The target is methyltransferase type 11, possibly a single domain of it.

Target sequence: MTKPLYDAHYQEQHYFGNPYHGLVAFFEAYEPKGHVLDLGCGQGRDSLSLGRLRYTVTGVDVSTVGLDQMNQAARDEQLNVTGKLGDVYTYPVAAEYDIVLLDSMLHFYKKDVENETKFVQRIASELKNSGVLAIFMMQGEKRETYLKRVLDEMEFEWEVLADRYTDYPEFNTRYHMYIVKKDS

Starting binder: GEKKELLKQLAEVTAKFVKLVKKYKKARKKDDEELMKELRKEIIKTHIKFYQLVYQVEEIEDDDDDDEEYVEIVDELVKDVEDAIESLDDDDD

Folding the sequences together gives this model.
């Protein structure tokens, strides 16, 4: 009987599968272990994973059920992870955040392109100098090119820290991971 | 043509996704952990197919006079999937 009985949310934590291998690998190697803002954190799969890698994490979502599950797991594991109820599209990127994570927040469906473009532009503008923006999005050459153009056309310079693909475990599909650092 | 066939597939996948979410919510209310695991796998697989079909449909650009009708169809199907996902946050639904 090796199934963890103390983790009442174990079954729900697997709803979206395991974290991307590339996300874990990148942030494990990255220094310093700063403060991550996880916009759209859901049940906290990424937030909890980053907490285990010794990041401080603030997760923001509109789902009270998901946030309660994440906050309970963080307490049980004594992680520096806090879920906050908020509207991700307006939640401010304060100076305390060293890294902003957008995982599956961008799809760029035709109906959504304008609003998601404005969203990315706001995040990029509010991100402090030397801040990191990490974006994970389902693989798609046109969408990837569009995202890069949106960021490149802004008044900021970016250092590309990652521009590659990672597996979504258990589902045999690939996500583009685009991680950039704001240079002045 | 190709867009019409893809839209038919998209509608079918959307209906399947919505039905799977409803079954998942019923299994969750019954605390049926084994059925929830099975349905979660199918939901995620169906959602991935949905993404792929939307992108395929939206990448077909031509001067067809009925493009506005197809855009509205895709938008409604995307909304149906989004509504189903949002329903997962309800305690009693």
């Amino acid at each position: 009987m090796t199934k963890p009985l103390y983790d009442a949310h174990y079954q729900e934590q697997h709803y979206f599968g395991n974290p991307y291998h590339g996300l874990v690998a990148f942030f494990e190697a990255y220094e310093p272990k700063g403060h991550v803002l996880d916009l759209g954190c859901g049940q906290g799969r990424d937030s909890l994973s980053l907490g285990r890698l010794r990041y401080t994490v603030t997760g923001v979502d509109v789902s009270t059920v998901g946030l309660d599950q994440m906050n309970q797991a963080a307490r049980d594991e004594q992680l520096n992870v806090t879920g906050k109820l908020g509207d991700v599209y307006t939640y401010p990127v304060a100076a305390e955040y060293d890294i902003v994570l957008l995982d599956s927040m961008l799809h760029f469906y035709k109906k959504d392109v304008e609003n998601e473009t404005k969203f990315v532009q706001r995040i990029a503008s509010e991100l402090k100098n030397s801040g990191v923006l990490a974006i994970f999005m389902m693989q798609g050459e046109k969408r990837e090119t569009y995202l890069k153009r949106v960021l490149d056309e802004m008044e900021f310079e970016w250092e590309v820290l990652a521009d590659r693909y990672t597996d979504y475990p258990e589902f045999n599909t690939r996500y583009h991971m685009y991680i950039v650092k704001k240079d002045s | 043509g190709e867009k019409k066939e893809l839209l038919k597939q998209l509608a079918e996948v959307t209906a399947k996704f919505v039905k799977l979410v409803k079954k998942y919510k019923k299994a969750r209310k019954k605390d049926d952990e084994e059925l929830m695991k099975e349905l979660r796998k199918e939901i995620i697989k169906t959602h991935i197919k949905f993404y792929q079909l939307v992108y395929q449909v939206e990448e077909i650009e031509d001067d067809d006079d009925d493009d506005e009708e197809y855009v509205e169809i895709v938008d409604e199907l995307v909304k149906d999937v989004e509504d189903a996902i949002e329903s997962l946050d309800d305690d009693d639904d």

Every structure and outcome described here was computed rather than measured.

## Step 1: Y55W/V78I

Y55W/V78I was expected to enhance affinity and became the baseline. On binder helix 2, W55 kept the tyrosine's hydrogen bond to the target's H107 backbone and its contacts with Y109 and R143, though not M138. On helix 3, I78 lay against target Y109 and K111, as valine had. Larger hydrophobic side chains may have filled the space better, but the pose also shifted, and neither change can be credited alone.

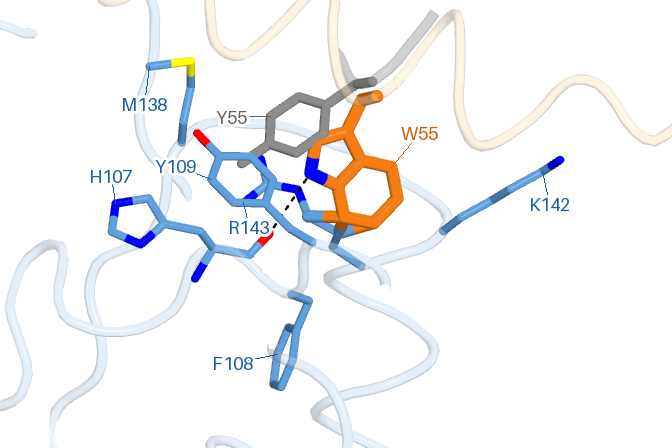
Y55W near target H107, Y109, M138 and R143, with the old side chain gray, the new one orange and target residues blue. These views use one predicted model apiece and draw its polar contacts as dashes; the discussion ignores those that don't recur across predictions.

## Step 2: R40Y/W55K

R40Y/W55K was expected to hurt. On helix 2, Y40 lost the arginine's hydrogen bond to the target's Y15 backbone and only grazed F16 and Q43. K55 bonded to the target's Q139 backbone instead of H107 and left Y109. A thin, charged chain was probably a poor substitute for the broad indole, especially beside the target's positive R143. Both changes were dropped.

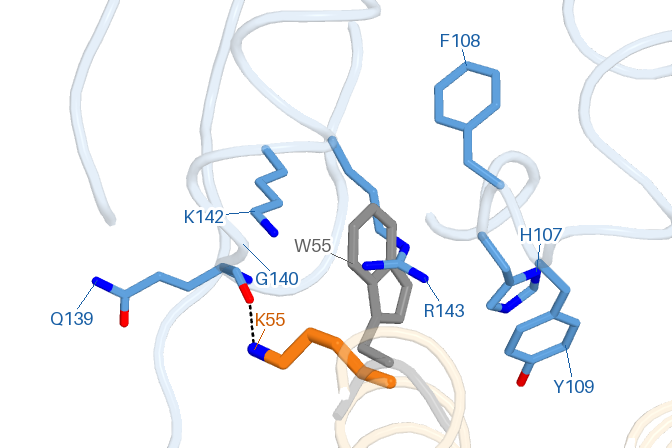
W55K near target H107, Y109, Q139 and R143.

## Step 3: E33V/Q52K

The next baseline came from E33V/Q52K, which was expected to help. Both positions are on helix 2. V33 reached target E12, where the glutamate had made no lasting contact and may have been repelled. K52 stayed against target M138 and added a hydrogen bond to T173. Binder K37 and K41 also settled against target Y15, and I48 against Y168.

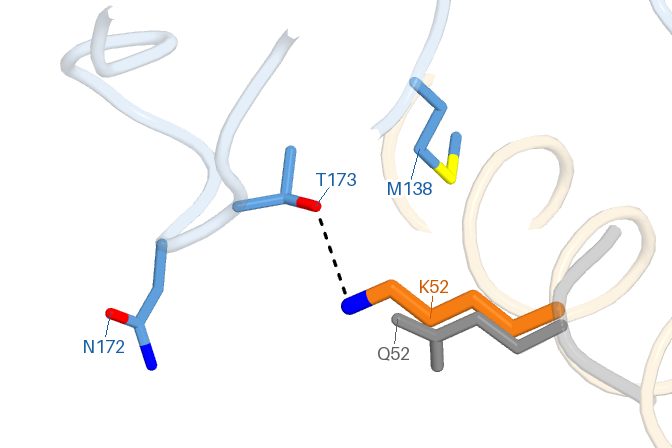
Q52K beside target M138, N172 and T173.

## Step 4: Y51T

On its own, Y51T was expected to enhance affinity, and it was carried forward. This helix 2 tyrosine had bonded to the target's L106 backbone and touched H107, Y109 and M138. Threonine kept the Y109 and M138 contacts and hydrogen-bonded to Y109, although binder K52 lost its bond to T173. A compact side chain offering both a hydroxyl and a methyl apparently suited this spot.

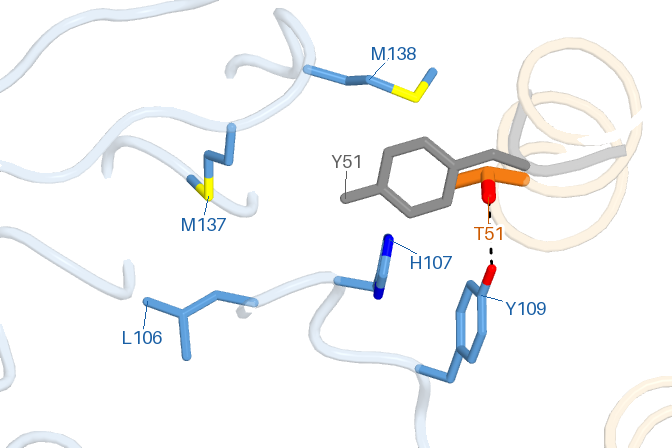
Y51T near target L106, H107, Y109 and M138.

## Step 5: Y24E/E58Y

Y24E/E58Y was expected to reduce affinity and was set aside. Position 24, on helix 1, had no persistent target contact either way. On helix 2, Y58 stayed against target Y109 and K110 but lost the glutamate's salt bridge to R143 and part of its hydrogen bonding with K110. Binder E59 lost its bridge to R143 too, suggesting that the cost lay in leaving this basic patch unpaired.

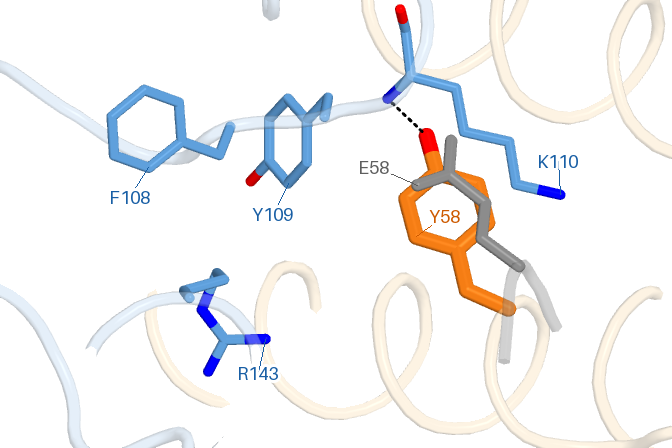
E58Y near target Y109, K110 and R143.

## Step 6: T51N/D75L

The baseline stayed in place after T51N/D75L, a pair expected to hurt. N51 still hydrogen-bonded to target Y109 and touched M138, but no longer nestled against the tyrosine, so the bond alone may be insufficient. On helix 3, L75 touched target K111 as aspartate had, without a charge to complement it.

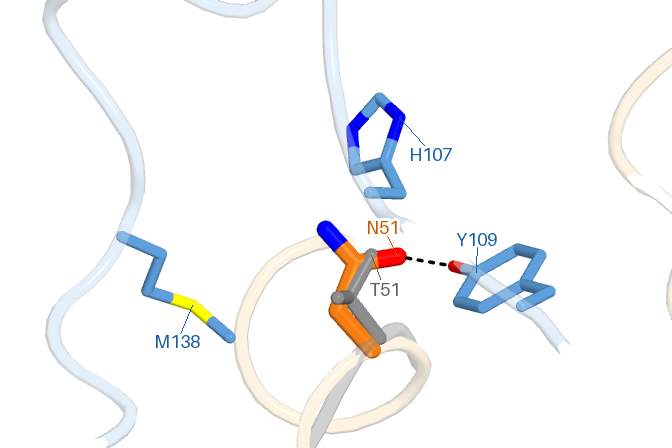
T51N beside target H107, Y109 and M138.

## Step 7: K52R/E58W

K52R/E58W was expected to reduce affinity sharply and was discarded. R52 kept target M138 and bonded to T173, which looked harmless. W58 merely leaned on target K110, giving up the hydrogen bonds there, the Y109 contact and the R143 salt bridge. As in step 5, an aromatic ring seemed unable to do the carboxylate's job.

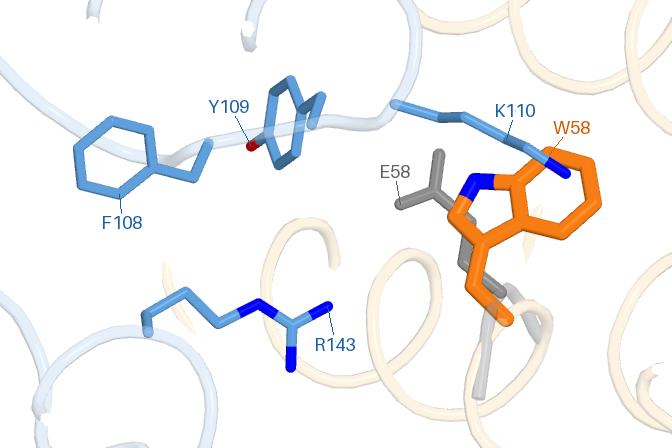
E58W near target Y109, K110 and R143.

## Step 8: R28Q/R40W

With R28Q/R40W, affinity was expected to stay about level, and the baseline was retained. Position 28, on helix 1, only skimmed the target around V65 in either form. W40 exchanged the arginine's contact with target Y15 and bond to Q43 for a bond to the F16 backbone and contact with F16 and Q43, plausibly an even trade.

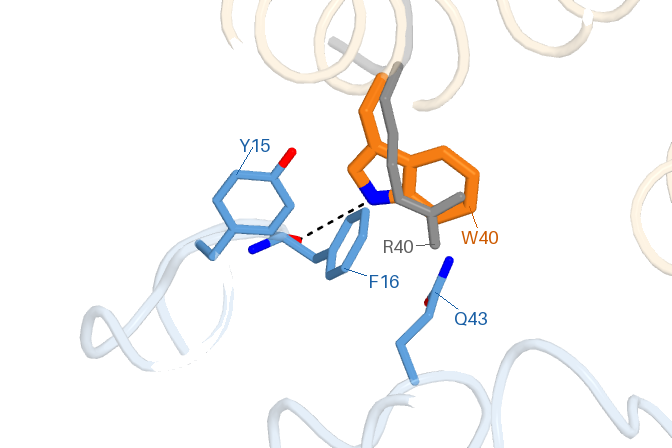
R40W beside target Y15, F16 and Q43.

## Step 9: I44S/E59Q

I44S/E59Q, both on helix 2, was expected to hurt and was not kept. S44 still touched target F171, but serine offers an aromatic ring little hydrophobic surface. Q59 remained against target K142 while losing the contact and salt bridge with R143. Either loss could have mattered.

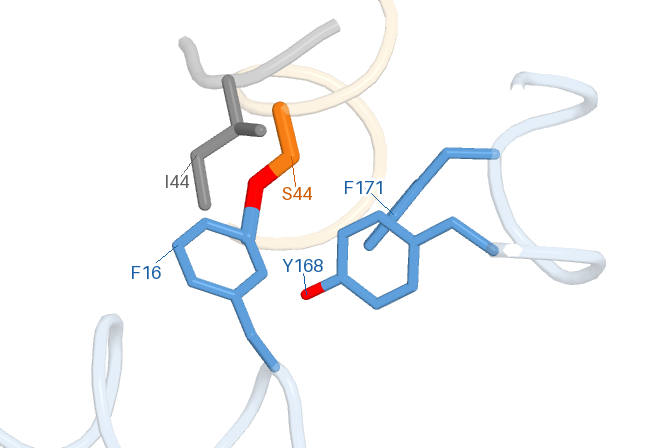
I44S near target F16, Y168 and F171.

## Step 10: I48N/W55L

I48N/W55L was expected to hurt badly, leaving the baseline unchanged. On helix 2, I48 had sat among target M138, Y168, F171 and T173, whereas polar asparagine reached only M138. W55 by now spanned target H107, Y109, M138 through G140, and R143. Leucine kept only Y109 and R143, and had no side-chain donor for the H107 backbone. Together the changes probably hollowed out the center of the interface.

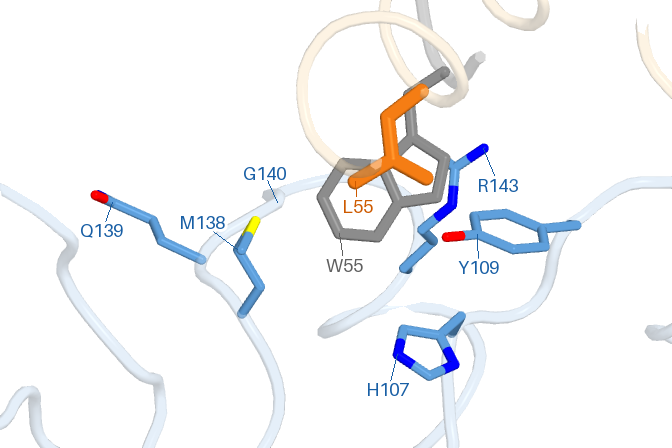
W55L near target H107, Y109, M138, Q139, G140 and R143.

## Step 11: F50R/L88K

F50R/L88K was expected to reduce affinity greatly and was rejected. Position 50, on helix 2, only brushed target Y109 before and after, while position 88, on helix 3, lost a faint contact with V65. These contacts hardly explain the result. Charges in place of hydrophobic residues may have disturbed the binder's own core; elsewhere, binder I48 lost target Y168 and E59 lost K142.

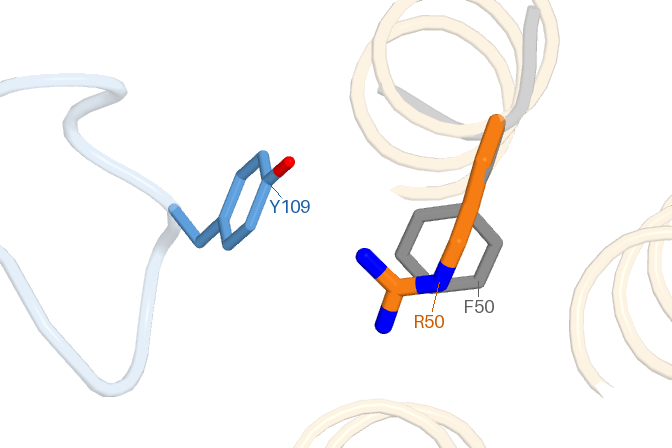
F50R beside target Y109.

## Step 12: E59D/D89G

E59D/D89G was expected to enhance affinity and became the baseline. The shorter D59 formed salt bridges with both target K142 and R143, where glutamate had bridged only R143. On helix 3, G89 surrendered hydrogen bonds to target S63 and the T64 and V65 backbone. Meanwhile binder Y24 bonded to target Q43, R28 met V65 and V33 met Y15. Better charge pairing, a small resettling of the binder, or both could explain the gain.

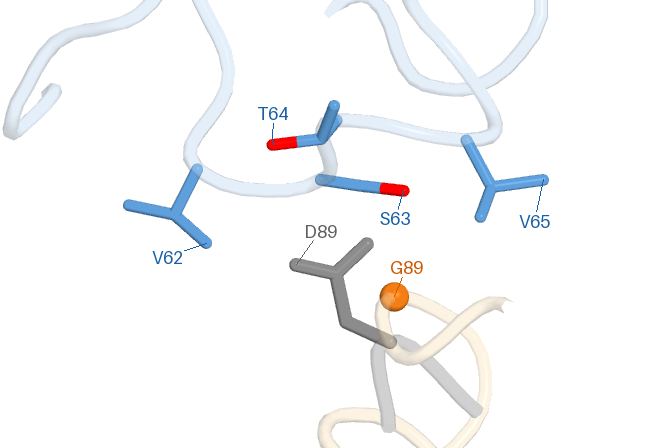
D89G near target V62, S63, T64 and V65.

## Step 13: K45G/K79D

K45G/K79D was expected to make little difference and was not adopted. On helix 2, glycine gave up most of the lysine's contact with target F171. On helix 3, D79 gained a salt bridge to target K111 from a previously unengaged position. The effects may have canceled, or both may have been small.

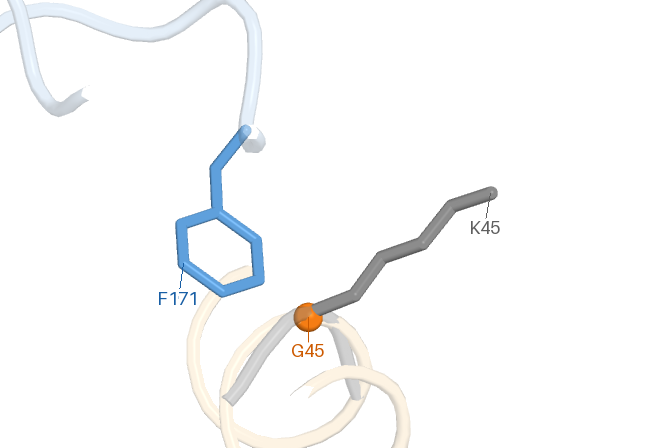
K45G beside target F171.

## Step 14: T51F/I78N

T51F/I78N was expected to hurt severely, so the baseline stood. F51 touched target Y109 and M138 but could not form threonine's hydrogen bond, and it restored a bulky ring where tyrosine had fared less well. N78 lost target K111 and almost lost Y109, and binder F50 also came away from that tyrosine. The surface cradling Y109 seemed to have loosened from several sides.

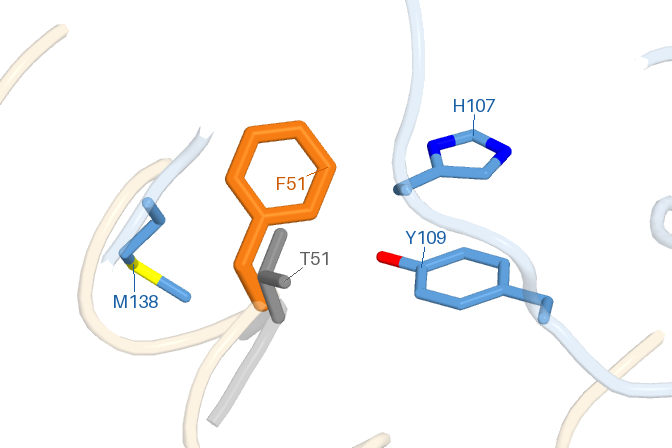
T51F near target H107, Y109 and M138.

## Step 15: E86L

E86L was expected to leave affinity essentially unchanged and was not retained. This helix 3 glutamate had no regular partner, and leucine made only glancing contact with target V62. Binder V33 and R40 lost interactions with target Y15, and K41 with F171, at no apparent net cost.

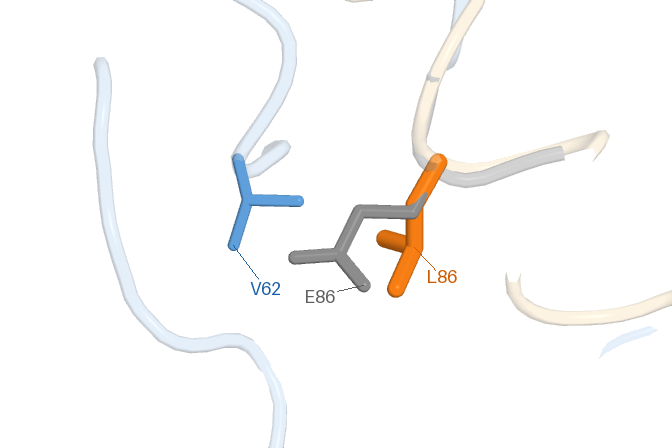
E86L beside target V62.

## The final design

The best design was the step 12 baseline, carrying E33V/Y51T/Q52K/Y55W/E59D/V78I/D89G. It was expected to bind far better than the start, and its interface was predicted with confidence.

Final binder: GEKKELLKQLAEVTAKFVKLVKKYKKARKKDDVELMKELRKEIIKTHIKFTKLVWQVEDIEDDDDDDEEYVEIVDELIKDVEDAIESLGDDDD

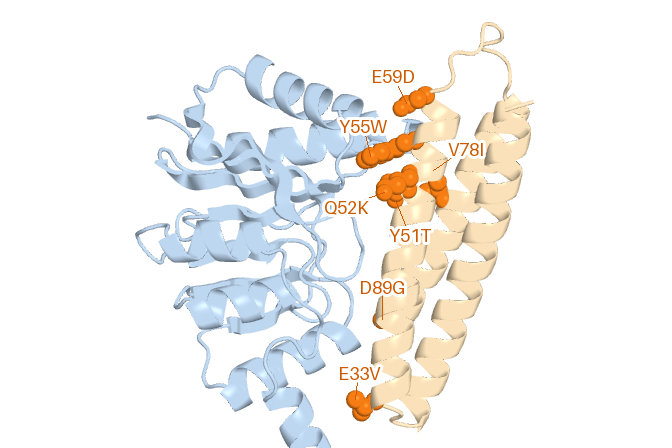
The final complex, with the target pale blue, the binder pale orange and side chains that differ from the start as orange spheres.

## What this target wants

The predictions favor a binder whose helix 2 carries most of the interface. They favor hydrophobic side chains at binder 44 and 48 against target Y168 and F171, and tryptophan at 55, covering the surface from H107 to R143 while bonding to the H107 backbone. Target Y109 appears best served by a compact threonine at binder 51, supported by hydrophobic V54 and I78. Acids at binder 58 and 59 suit the target's basic K110, K142 and R143, while V33 and K52 accompanied a gain near E12 and T173.

The predictions argue against aromatics at binder 51 or 58, smaller replacements for W55, polar residues at 44, 48 or 78, a neutral 59, and charges at 50 or 88, although most of these were tried only in pairs. New contacts from binder 79 and 86 brought no net predicted benefit.